Mutating a minibinder against an exonuclease domain-containing protein

The target is an exonuclease domain-containing protein from [Limnothrix rosea] IAM M-220.

Target sequence: MVNKHCKNVFLEQIKVMTDLLLIVDVETTGLDPKEDEVIELGAILYSVKEACTLQQFSTLFPVTQNPAENINKISPQASQQLDSQGITPFILLTKNWIDQADYLVAHNAQFDRQWFGRNFLVQVNKPWLCTYDDFV

Starting binder, the first baseline: NETFADLSPKVRKNIAALLRKGIKDFEAKAGGDLDDDVKALLAELKEYIDMIEAGEVPTAEEQQKADDLIYGFLELELKQMQ

Modelled complex:
């Protein structure tokens, strides 16, 4: 427990009902969800009860430019190898995994959550956990 | 949901281009073998794409309908790939 005040009651109730975590990592062309785009999604569906990764994938999304290439090492030209049919199975799988998950998890959830509900990623109606802030 | 409404013209153009190419490829692969419900969905989705390319700002209801049309199309693409 990182914070023992208002989170303790909530986390105790969640522990009883929690099994599936959807762990996500978003790579982007910049820091502004209004001006920039998702270039890569990594996703892991993890069972707490079985202590096991059930499935995982990563996919690029086609973009015309990537000013962040020197950081994330993703060529916009490489991303353009994909089209609608190439990314559709992963977009739909992400939607299905969000529906199954009890929580979404990211290292910095404040950042990653901003990119859902846009960029072909469905709006998340599940609570988020931040591994930096919310895990002991 | 205000997601598309607050996106820059550059981001909207990229999304629109991807959807238009997907629709074109889907229709070409079907070779005219589309039922009326599919044709109606594609027509409505094309109208939405025209709206955002023109720089029009969809209402929250228009955006929700567009999201439903987009995911409906993605399901059709997936089915066609099988």
């Amino acid at each position: 427990m990182v914070n023992k005040h208002c989170k303790n009651v909530f986390l105790e109730q969640i522990k009883v009902m929690t099994d599936l975590l959807l762990i996500v990592d978003v790579e982007t062309t910049g820091l502004d969800p209004k001006e920039d785009e998702v270039i890569e999604l990594g996703a892991i569906l993890y069972s707490v009860k079985e202590a096991c990764t059930l499935q995982q994938f990563s996919t690029l999304f086609p973009v015309t430019q990537n000013p962040a290439e020197n950081i994330n090492k993703i060529s916009p030209q490489a991303s353009q190898q994909l089209d609608s049919q190439g990314i559709t199975p992963f977009i739909l799988l992400t939607k299905n995994w969000i529906d199954q998950a009890d929580y979404l998890v990211a290292h910095n959830a404040q950042f990653d959550r901003q990119w859902f509900g846009r960029n072909f990623l469905v709006q998340v109606n599940k609570p988020w956990l931040c591994t930096y802030d919310d895990f002991v | 949901n205000e997601t598309f409404a607050d996106l820059s013209p550059k981001v909207r153009k990229n999304i629109a281009a991807l959807l238009r190419k997907g629709i074109k490829d889907f229709e070409a692969k079907a070779g005219g073998d589309l039922d009326d419900d599919v044709k109606a969905l594609l027509a409505e989705l094309k109208e939405y794409i025209d709206m955002i390319e023109a720089g029009e700002v969809p209402t929250a209801e228009e955006q929700q309908k567009a999201d439903d049309l987009i995911y409906g199309f993605l399901e059709l693409e997936l089915k066609q790939m099988q």

All structures and binding outcomes here come from computation, not from experimental measurement.

1. Carrying I15A and E77D, the binder is predicted to bind far more weakly than the baseline. A15 loses isoleucine's packing on target F120. The shorter D77 still hydrogen-bonds to target T88 but trades S84 for Q85, and binder T3 and D6 lose loop contacts. Either mutation could be responsible, and neither is kept.

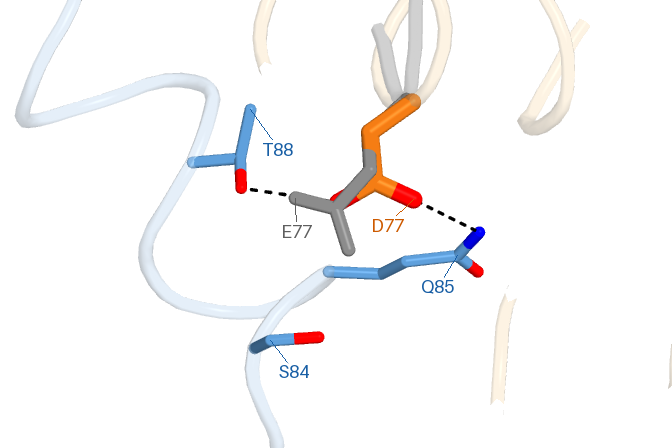
E77D beside target S84, Q85 and T88, with the old side chain gray, the new one orange and target residues blue. Dashes in these pictures mark polar contacts in a single prediction; the text follows the consensus of the predictions, so the two can differ.

2. For the E77F mutant, predicted binding weakens. Glutamate hydrogen-bonds to the hydroxyls' neighborhood at target S84 and T88, whereas phenylalanine has no polar group to offer and finds no stable partner. Binder D6 also loses its salt bridge to target R118. The baseline stands.

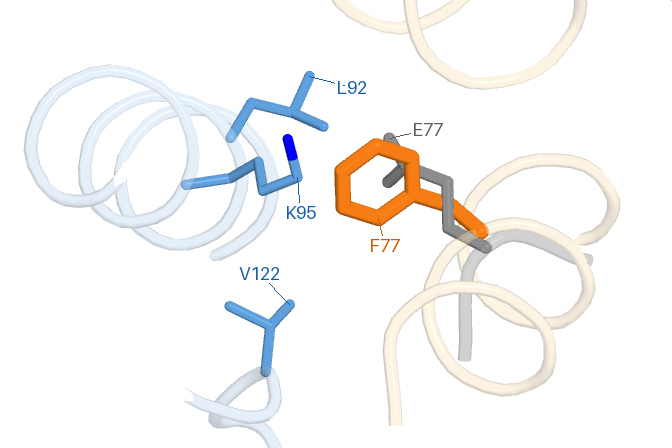
E77F with target L92, K95 and V122, the old binder overlaid on the new pose.

3. Scoring L78K with M81I puts predicted binding far below the baseline. Binder L78 normally rests on target P89 and L92, and M81 on Q85 and P89. The mutant cannot be placed reliably. A charge on that nonpolar patch is a plausible cause, though the branched isoleucine may also fit badly. Both are dropped.

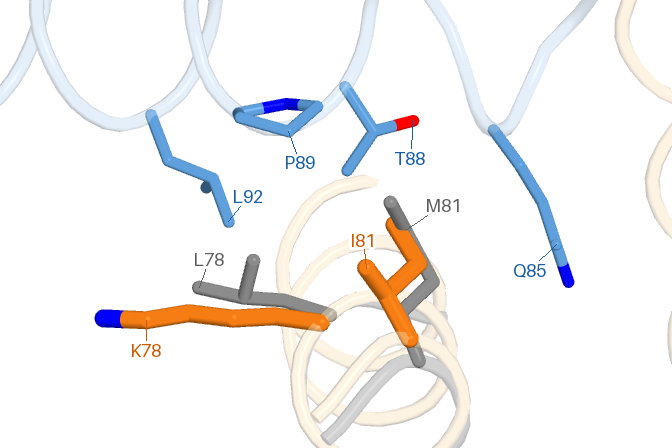
L78K and M81I near target Q85, T88, P89 and L92.

4. With L74A and E77R, predicted binding is greatly impaired. Alanine removes most of a side chain that sits against target T88, I91 and L92, while arginine puts a long cation where glutamate bonds to S84 and T88. No trustworthy binding mode emerges, so the effects cannot be separated. The baseline stays.

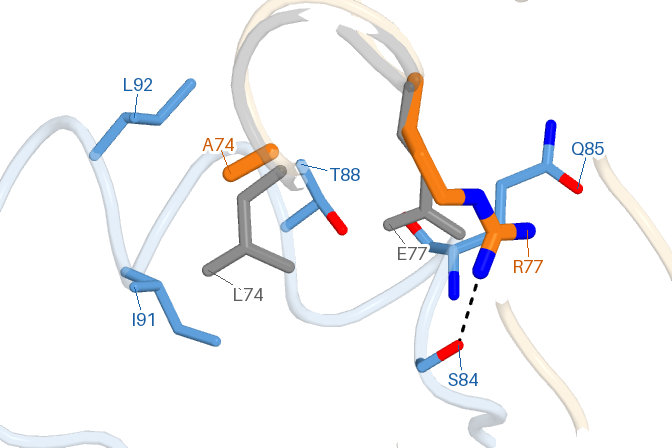
L74A and E77R near target S84, Q85, T88, I91 and L92.

5. For K10R, the expected strength of binding grows. Lysine only grazes target E35 and Q65. Arginine forms a salt bridge with E37, hydrogen-bonds to the E35 backbone and lies against Q65. The charge is unchanged, so the gain probably comes from guanidinium's reach and extra hydrogen-bond donors, despite some contacts lost elsewhere. This becomes the baseline.

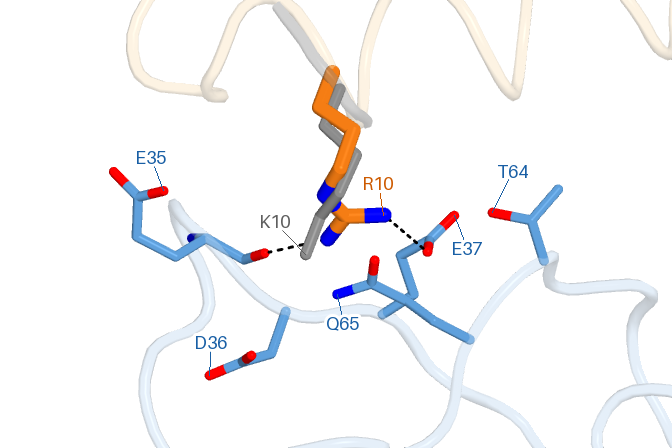
K10R beside target E35, D36, E37, T64 and Q65.

6. R10K with E75A ranks far below the baseline in predicted binding. Returning to lysine gives up the bonds to target E35 and E37, and A75 hardly reaches target L92, which glutamate packs against. The reversal undoes a predicted gain, and the lost packing may add to the cost. R10 and E75 stay.

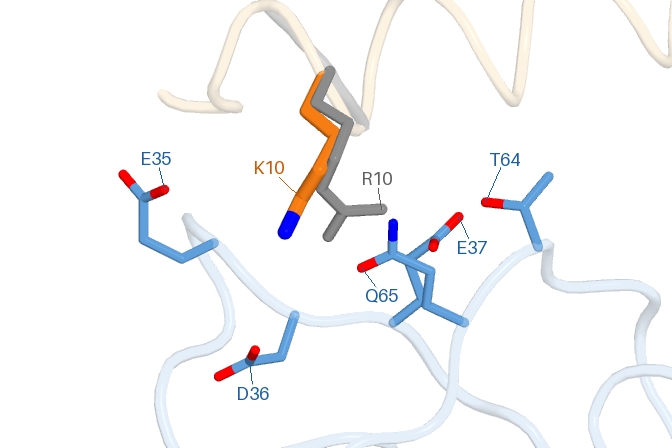
R10K beside target E35, D36, E37, T64 and Q65.

7. Carrying L74T, the binder is modelled as weaker than the baseline. Threonine still touches target T88 and L92 but no longer I91, and binder Y71 loses contact with L92. A short, polar side chain probably underfills this hydrophobic stretch of the target's helix. L74 is retained.

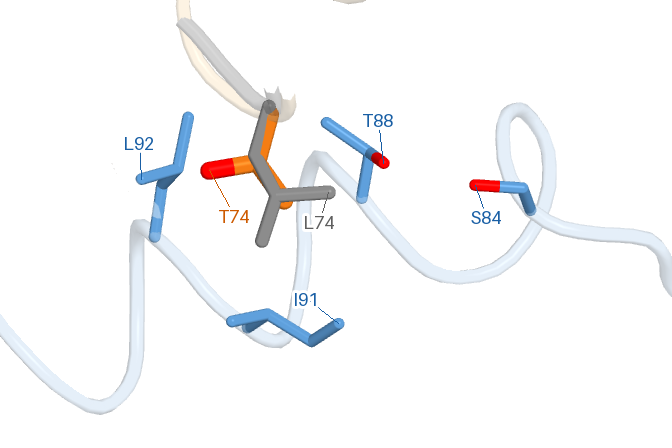
L74T against target S84, T88, I91 and L92.

8. For the E77Q mutant, predicted binding holds about steady. Glutamine preserves the hydrogen bonds to target S84 and T88 and the packing on S84 and Q85. It matches glutamate's length, which suggests that the negative charge is dispensable. The baseline keeps E77.

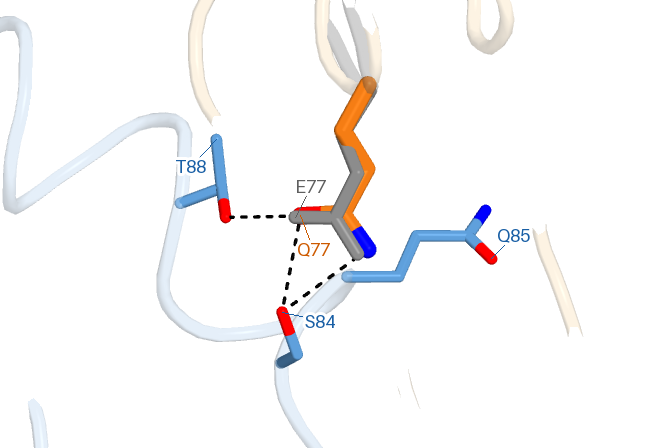
E77Q beside target S84, Q85 and T88.

9. The calculation places E77L below the baseline. Leucine still lies against target S84 and Q85, but its side chain cannot hydrogen-bond to S84 or T88. Packing alone seems insufficient here, even with a new bond from the binder's L18 backbone to target S84. The mutation is discarded.

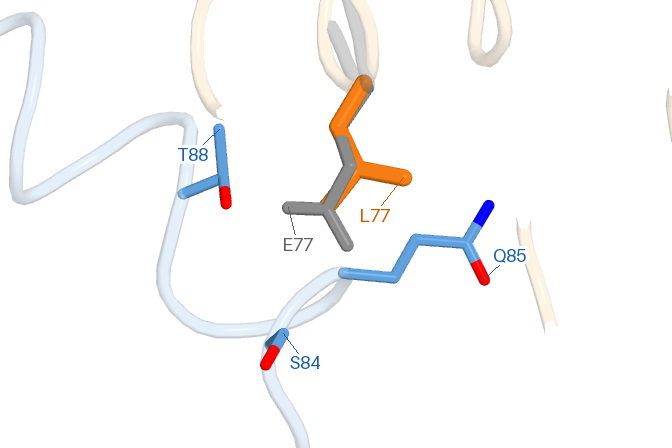
E77L beside target S84, Q85 and T88.

10. With V11T and L19A, the binder is expected to bind much more weakly. T11 keeps target E37 but loses E35, and A19 no longer reaches F120. Binder Y71 also loses its packing on target I91 and L92 and its bond to the F120 backbone. The hydrophobic cluster may be loosening, though neither mutation is isolated. The baseline stands.

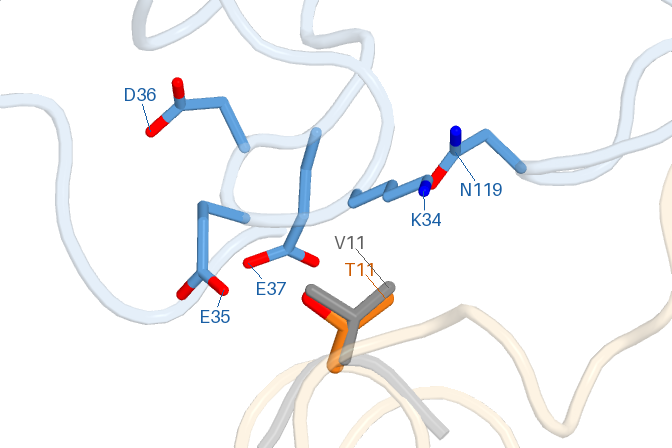
V11T near target K34, E35, D36, E37 and N119.

11. For D6E with Q80H, predicted binding falls sharply. E6 touches target K34 just as aspartate does, and H80 gives up only a marginal contact with target Q85. These small changes do not explain the drop. Neither mutation is carried forward.

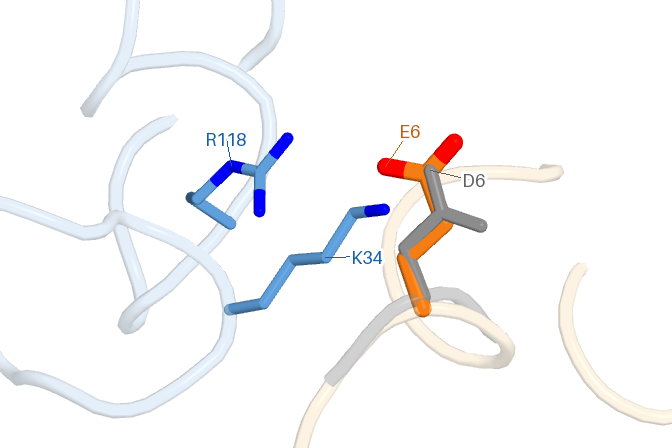
D6E beside target K34 and R118.

12. Scoring I15M with K65E puts predicted binding above the baseline. M15 packs on target F120 as isoleucine does, binder position 65 has no lasting target contact either way, and binder E2 gains a salt bridge to target R118. Flexible methionine may fit the ring better, or the charge reversal may act indirectly, so the credit cannot be assigned. Both enter the new baseline.

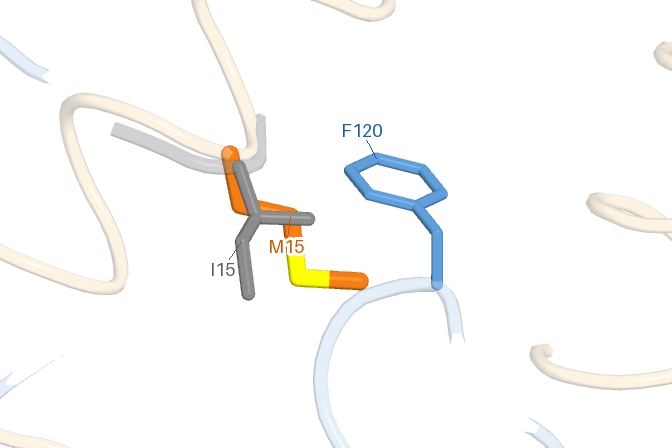
I15M against target F120.

13. Carrying V11I, the binder is impaired in predicted binding. Valine touches target E37, and isoleucine extends to E35 and D36 as well, while binder S8 loses its packing on E35. The extra nonpolar bulk may crowd this acidic loop. V11 stays.

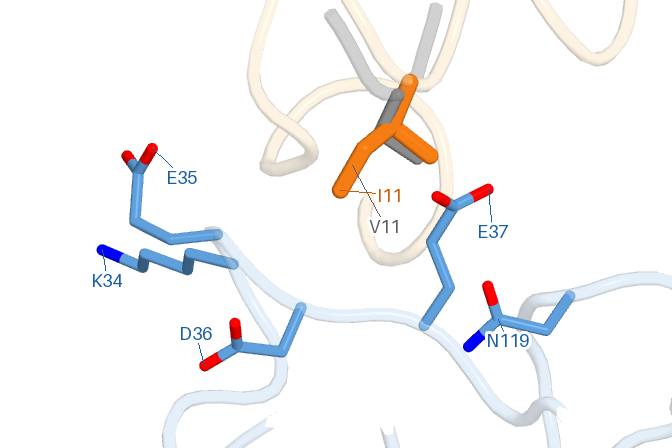
V11I near target K34, E35, D36, E37 and N119.

14. For L18R with E77P, the computed strength of binding shrinks greatly. Binder L18 normally nestles against target P62, D83 and F120, and E77 bonds to S84, Q85 and T88. The mutant has no dependable bound position. Arginine may clash in a largely nonpolar site, and proline lacks a polar side chain and tends to break helices. Both are dropped.

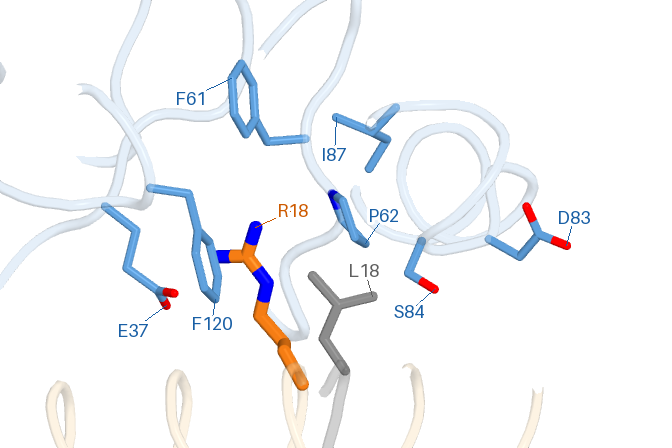
L18R among target E37, F61, P62, D83, S84, I87 and F120.

15. E2M with F73Y comes out roughly level with the baseline in predicted binding. M2 replaces the salt bridge to target R118 with packing on K34 and R118, while Y73, like phenylalanine, only brushes target S84. Both positions may be tolerant, unless their effects cancel. The baseline is unchanged.

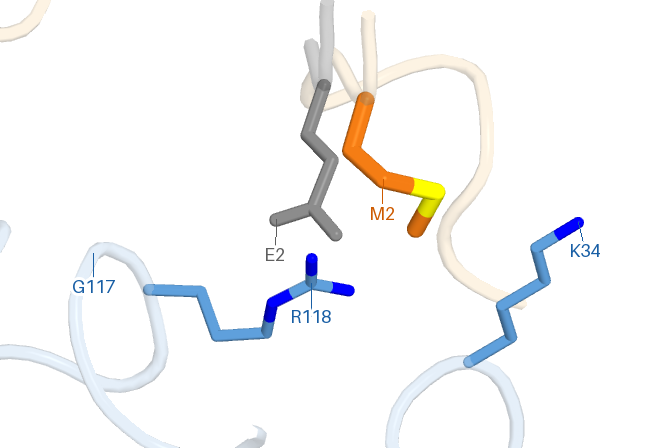
E2M near target K34, G117 and R118.

16. With E77D alone, the binder is predicted to be weaker. Aspartate still hydrogen-bonds to target S84, Q85 and T88, but its packing shifts from S84 to T88, and binder L18 and K21 lose their contacts with target D83. The shorter side chain may keep its bonds only by shifting the binder. E77 stays.

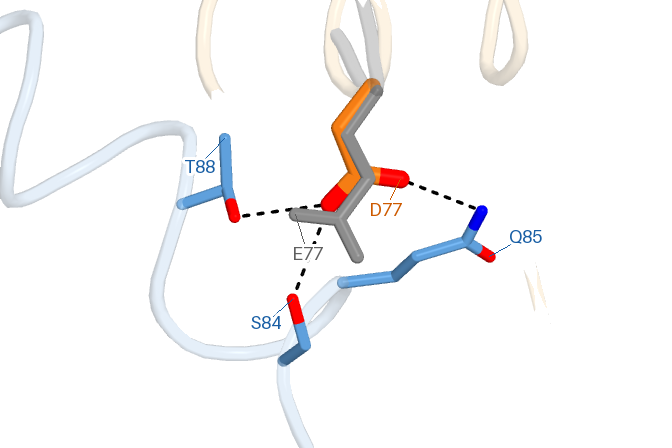
E77D beside target S84, Q85 and T88.

The best design is mutant 12, carrying K10R, I15M and K65E. It has a confidently modelled interface and is predicted to bind far better than the start.

Final binder: NETFADLSPRVRKNMAALLRKGIKDFEAKAGGDLDDDVKALLAELKEYIDMIEAGEVPTAEEQQEADDLIYGFLELELKQMQ

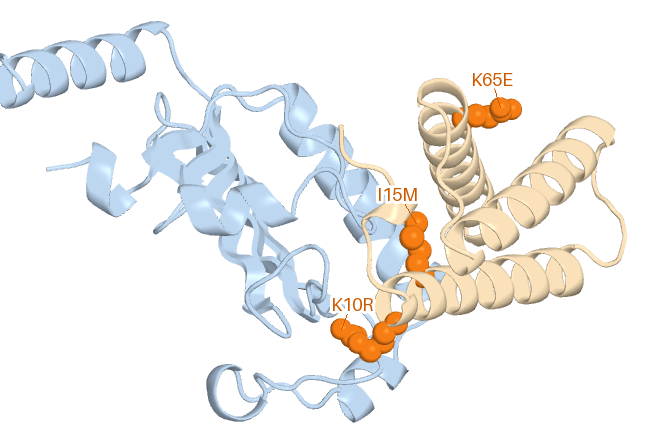
The final complex, with the target pale blue, the binder pale orange and side chains that differ from the start as orange spheres.

For this target, the predictions favor a hydrophobic center with well-fitted polar edges. Binder M15, L18 and L19 cover target F120, while Y71, L74, L78 and M81 line the target helix from Q85 to K95. Keep these side chains large and mostly nonpolar. The evidence is clearest for L74, since 15, 18, 19, 78 and 81 change only in double mutants and Y71 is untested.

At the edges, the predictions favor arginine at binder position 10 for target E35 and E37, valine over isoleucine at 11, and glutamate or glutamine at 77 to bond with target S84 and T88. Avoid shorter or purely nonpolar side chains at 77, and be wary of alanine or charge in the hydrophobic center and of proline in the binding helices.